Engineer: The target is TsaE, a tRNA threonylcarbamoyladenosine biosynthesis protein from Acidobacteriota: MHLRMHLGNLATENNCLTMEKEFLCPSPEETAELASKFGKFLSAGDVVLFTGDLGAGKTLFVKGIARALGVSEEDVSSPSFSLVNRYSTDNLDLFHIDLWRLSPNADFDLEIGLGEILEAENAVVLIEWAERLGLYPVSGRVFYIQIKGEGNDPRQIRIISHREEGAQILKEIVE

The starting design is a 68-residue minibinder: MPTEEQVERILEKVAEQAGVTVEELKEEVDEIDKDEEALYALLDFVMIQAIEEDNVELADEVLRRLRQ

Where does it sit?

Analyst: Mostly on the target's strands around T18, Y144 and I160, and on the nearby G134 to P137 stretch. The binder's third helix supplies most contacts, through A41, D44, F45, M47, I48 and I51, and its loop residue D54 forms salt bridges with the target's K148 and R158. Every structure and outcome here is computed, and none is measured.

Engineer: What happens in the first step, with binder mutations E52A and D60Y?

Analyst: Predicted binding is essentially unchanged, so the start remains the baseline, the design to beat. Alanine removes a negative charge beside the target's E131 but makes no steady contact. Y60 leaves the target's C16 to pack against and hydrogen-bond with T18, while binder V56 loses T18. Gains and losses may cancel.

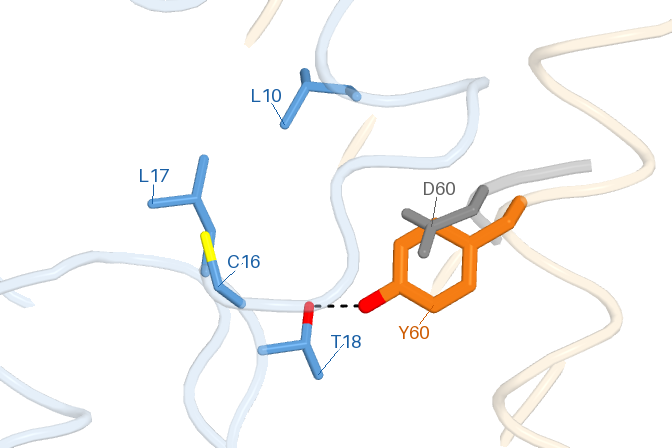
D60Y near the target's C16, L17 and T18, with the old side chain gray, the new one orange and target residues blue. Here and below, any dashes link polar atoms that lie close in one sampled model; some don't hold up in repeat predictions, and the text doesn't count them.

Engineer: How about Y40E with L43R?

Analyst: Predicted affinity stays about level, and neither is kept. Binder position 40 gives up packing on the target's R4 and S139 and only grazes V138 and R163. R43 rests against the target's H162, which the leucine hardly reached.

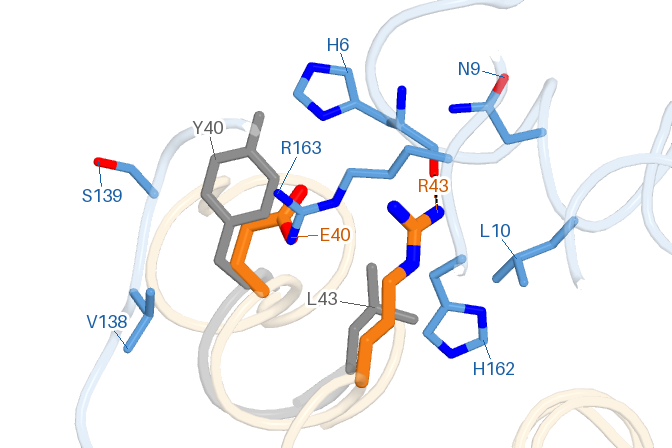
L43R and Y40E beside the target's V138, S139, H162 and R163.

Engineer: And L42F, M47A, I51V and D54E together?

Analyst: That design is far less likely to bind, by the model, and is dropped. It has no reliable pose, so there are no new contacts to read. Binder M47 and I51 both cover the target's Y144, and shortening them could hollow out the interface, but none of the mutations is tested alone.

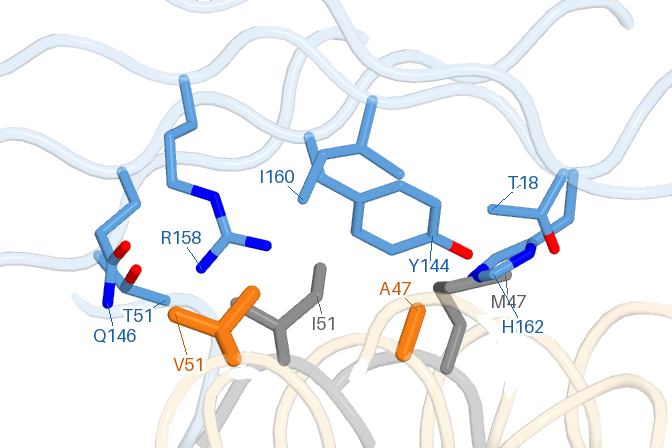
I51V and M47A with the target's T18, Y144, Q146 and I160.

Engineer: What do D44N and M47I do?

Analyst: Predicted binding is improved, and this becomes the baseline. Binder N44 keeps the hydrogen bond to the target's Y144 and adds one to the backbone of V138. An amide can donate to a backbone carbonyl, which a charged aspartate cannot. I47 covers the target's T18, Y144 and H162 as methionine did, with a less flexible side chain. Binder D60 also gains a hydrogen bond to the backbone of target L17. Either mutation, or both, could be responsible.

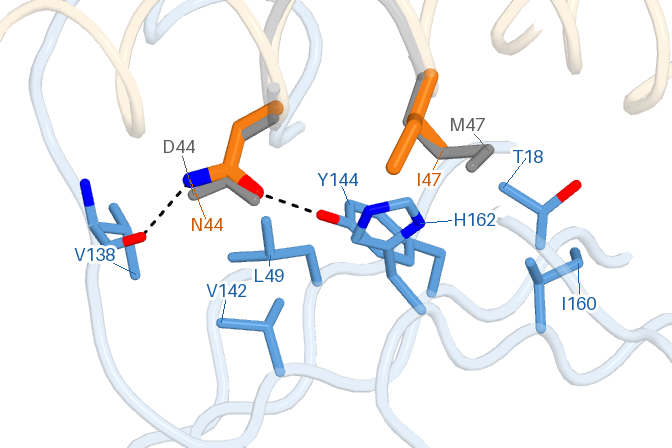
M47I and D44N among the target's T18, V138, Y144 and H162.

Engineer: On that baseline, what about Q17Y, A18M, Y40S and A41W?

Analyst: The result is predicted to bind worse, so it is set aside. Binder Y17 keeps the target's L135 but loses G134, M18 still only brushes L135, and S40 loses the tyrosine's hydrogen bond to target R163. W41 meets the same L135 and P137 as alanine, so the extra bulk finds no new partner.

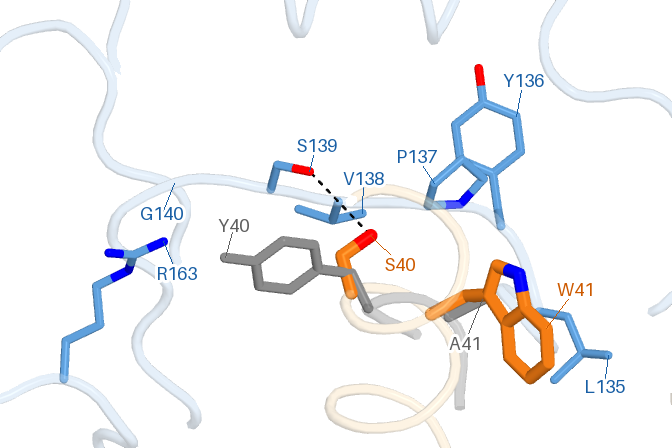
Y40S and A41W next to the target's L135, P137, S139 and R163.

Engineer: Next are D33N and I51L.

Analyst: They leave predicted binding about where it was, and the baseline stands. N33 loosens its contact with the target's L7. Binder L51 keeps the backbone hydrogen bond to the target's Q146 and the packing on Q146 and I160. Both it and binder I48 lose Y144, though I48 picks up target T51. Leucine seems tolerated here.

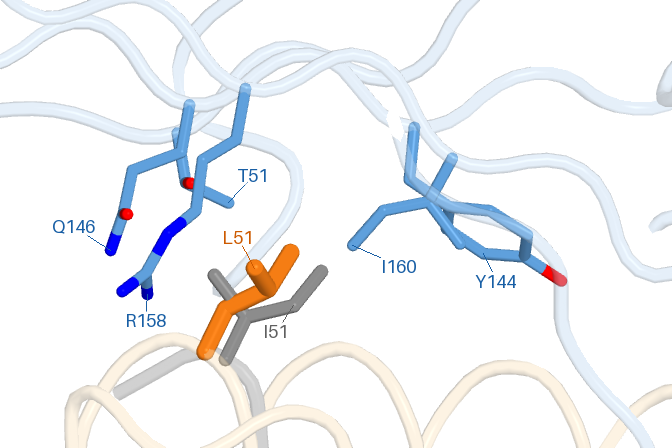
I51L facing the target's Y144, Q146 and I160.

Engineer: What comes of E37K with E52L?

Analyst: Predicted affinity is higher, and both are carried forward. K37 lies against the target's P137 as the glutamate did. L52 removes the like charge near target E131 and packs on target T51, and binder D54 gains a hydrogen bond to Q146. The earlier design with alanine also removed that charge, without gain, so leucine's packing may matter, although the accompanying mutations differ.

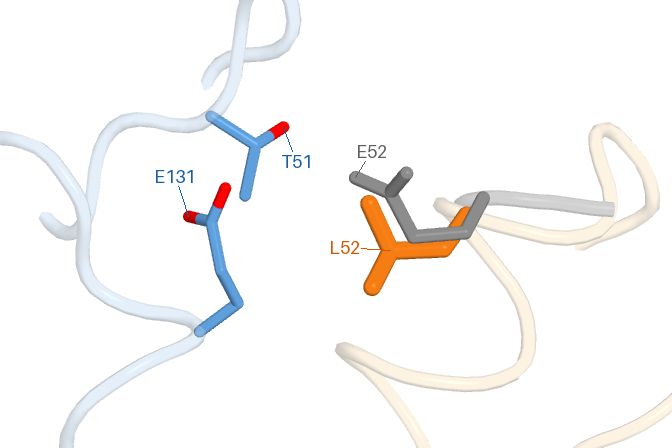
E52L beside the target's T51 and E131.

Engineer: Then F45W, L52N, D54S and D60F?

Analyst: Predicted binding is sharply reduced, and all are discarded. Binder S54 loses the salt bridge to the target's K148 and the hydrogen bond to Q146, while N52 scarcely reaches target T51. F60 trades the hydrogen bond with target L17's backbone for packing on L10, A11 and T18, and W45 adds contact with E131. The new aromatic contacts apparently cannot make up for what is lost.

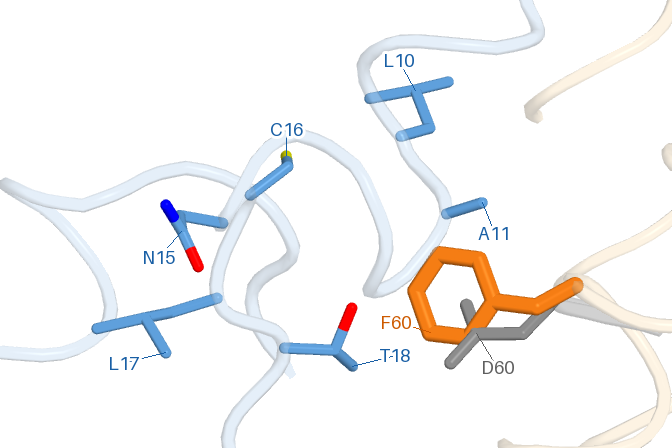
D60F near the target's L10, A11, L17 and T18.

Engineer: How does the combination of K37G, Y40E, L43R and I47M fare?

Analyst: It is about equal by the score, so the baseline holds. The pose shifts. G37 nearly lets go of the target's P137, which E40 now touches, R43 has no steady partner, and M47 keeps target Y144 but loses T18. Binder D60 also loses its hydrogen bond to target L17. The contacts do not explain why this costs so little.

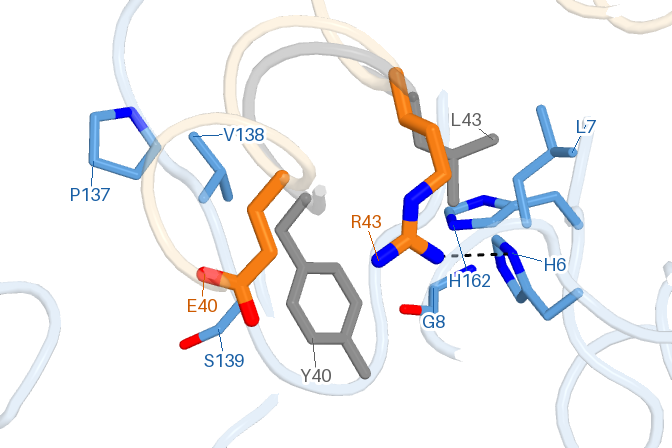
Y40E and L43R with the target's P137, V138, S139 and H162.

Engineer: What about Q17A, D33E, K34R and D54E?

Analyst: The model finds it about as likely to bind, and nothing is carried forward. Binder A17 still meets the target's L135, E33 moves its hydrogen bonding from target R4 to L7, and R34 makes no lasting contact. E54 loses the bond to target Q146 but forms salt bridges with K148 and R158. Glutamate can evidently serve here, which suggests it was not the sole cause of the earlier lost pose.

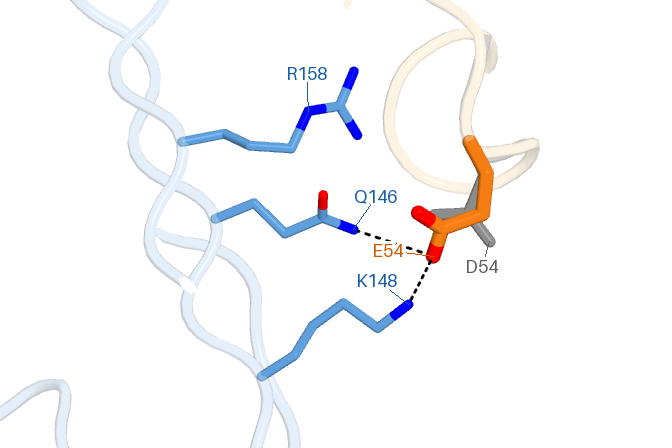
D54E facing the target's Q146, K148 and R158.

Engineer: And F45T with I47W?

Analyst: That pair is predicted to bind much worse and is rejected. Binder T45 keeps the target's L135 but loses G134, which the phenyl ring covered. W47 hydrogen-bonds to target T18 and spreads over I160, S161 and H162, while binder V56 loses I160. The lost ring, crowding by tryptophan, or both may be to blame.

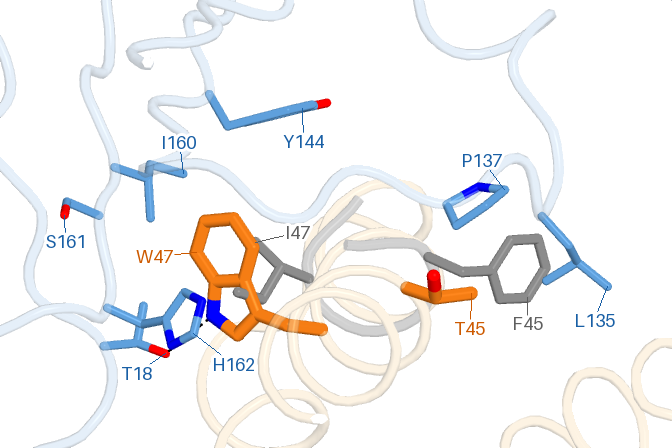
I47W and F45T among the target's T18, L135, Y144 and I160.

Engineer: Where do Y40K, L42N, I48F and D54N lead?

Analyst: To far lower predicted affinity, so the baseline stays. K40 gains a salt bridge with the target's E165, and F48 extends to target L49 and T51. But neutral N54 loses the bridge to target K148 and the bond to Q146. N42 has no steady contact, and a polar residue there could weaken the binder's own core. Losing the charge at 54 is again a suspect, though not an isolated one.

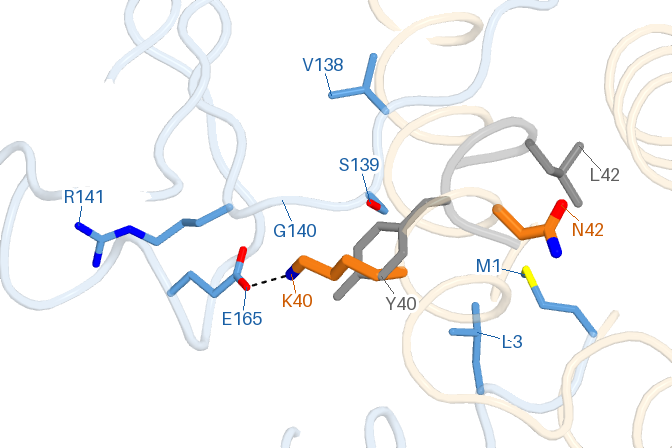
Y40K and L42N near the target's S139, G140 and E165.

Engineer: What is the effect of L39R and L43Y?

Analyst: Predicted binding hardly moves, and neither is adopted. The binder's leucines packed on the target's L3, R4, L7 and L17, and their replacements hold no steady contact. Those contacts near the target's N-terminus therefore seem to contribute little.

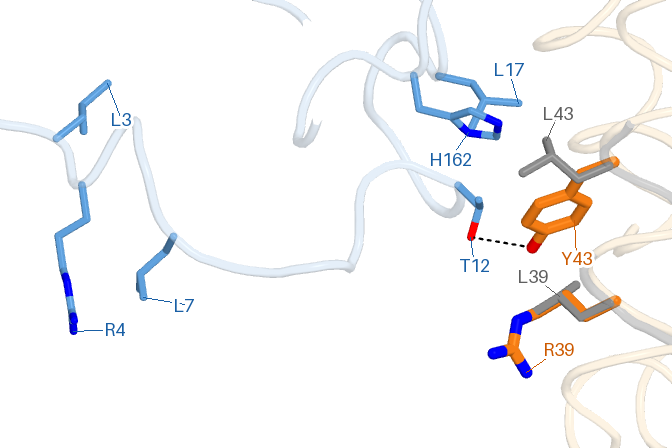
L43Y and L39R with the target's L3, R4, L7 and L17.

Engineer: How about V29M, E36P, Y40A and L63F?

Analyst: This design is superior by the score and becomes the baseline. Binder F63 packs on the target's L17, which leucine only skimmed. A40 gives up most of the tyrosine's contacts, and positions 29 and 36 have no steady target contact before or after. The ring at 63 may help, as might proline near the start of the third helix, but the contacts do not settle it.

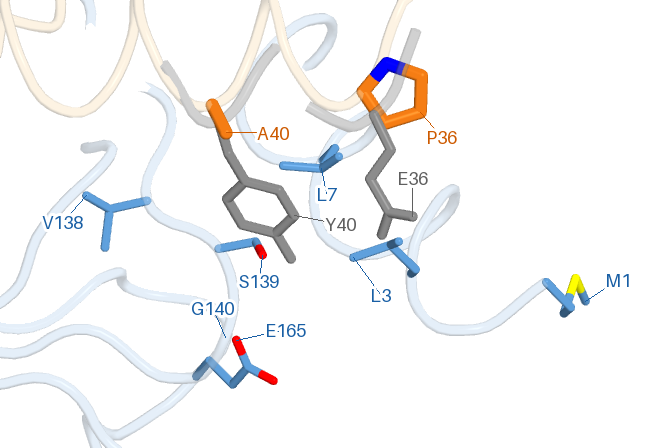
Y40A and E36P near the target's L3, V138 and S139.

Engineer: And D54V with R64I?

Analyst: Predicted affinity is lower, so both are left out. Binder V54 makes a backbone hydrogen bond to the target's R158 but loses the salt bridges to K148 and R158 and the bond to Q146. I64 only grazes target R4. Since R64 had no steady contact to lose, the missing charge at 54 is the likelier cause.

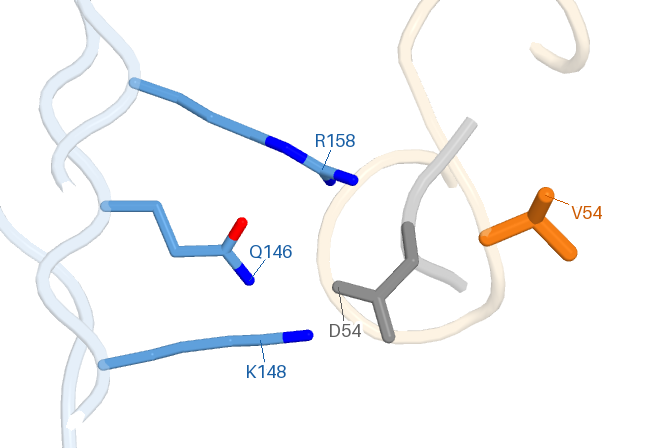
D54V beside the target's Q146, K148 and R158.

Engineer: Which design comes out best overall?

Analyst: The one carrying V29M, E36P, E37K, Y40A, D44N, M47I, E52L and L63F. It is predicted to bind far better than the start, with a confidently modelled interface: MPTEEQVERILEKVAEQAGVTVEELKEEMDEIDKDPKALAALLNFVIIQAILEDNVELADEVFRRLRQ

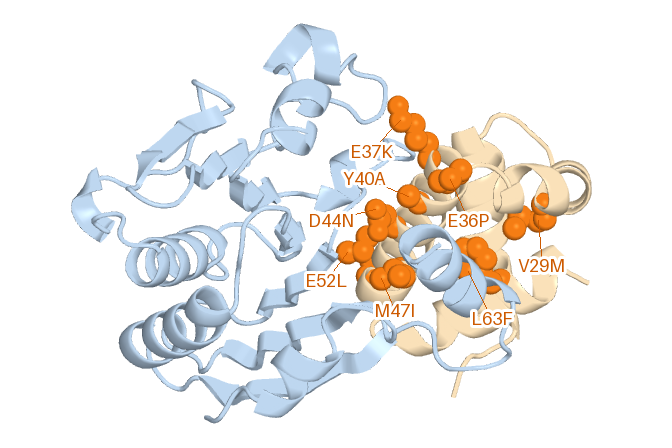
The final complex, with the target pale blue, the binder pale orange and side chains that differ from the start as orange spheres.

Engineer: So what does this target want from a binder?

Analyst: The predictions favor a hydrophobic helix face, with medium-sized side chains at binder positions 47, 48 and 51 around the target's Y144, phenylalanine at 45 over G134 and L135, and alanine at 41. Leucine at 52 suits target T51, and phenylalanine at 63 suits target L17.

Around that face, they favor asparagine at binder 44 for the target's V138 backbone and Y144, aspartate at 60 for the L17 backbone, and an acidic residue at 54 for K148 and R158. Binder positions 39, 40 and 43 appear more forgiving.

Most of all, they argue against neutralizing 54, since every design that does so is predicted to bind worse. Large aromatics at 41, 47 or 48 and shrinking 45, 47 or 51 also look unfavorable, though those mutations only appear alongside others.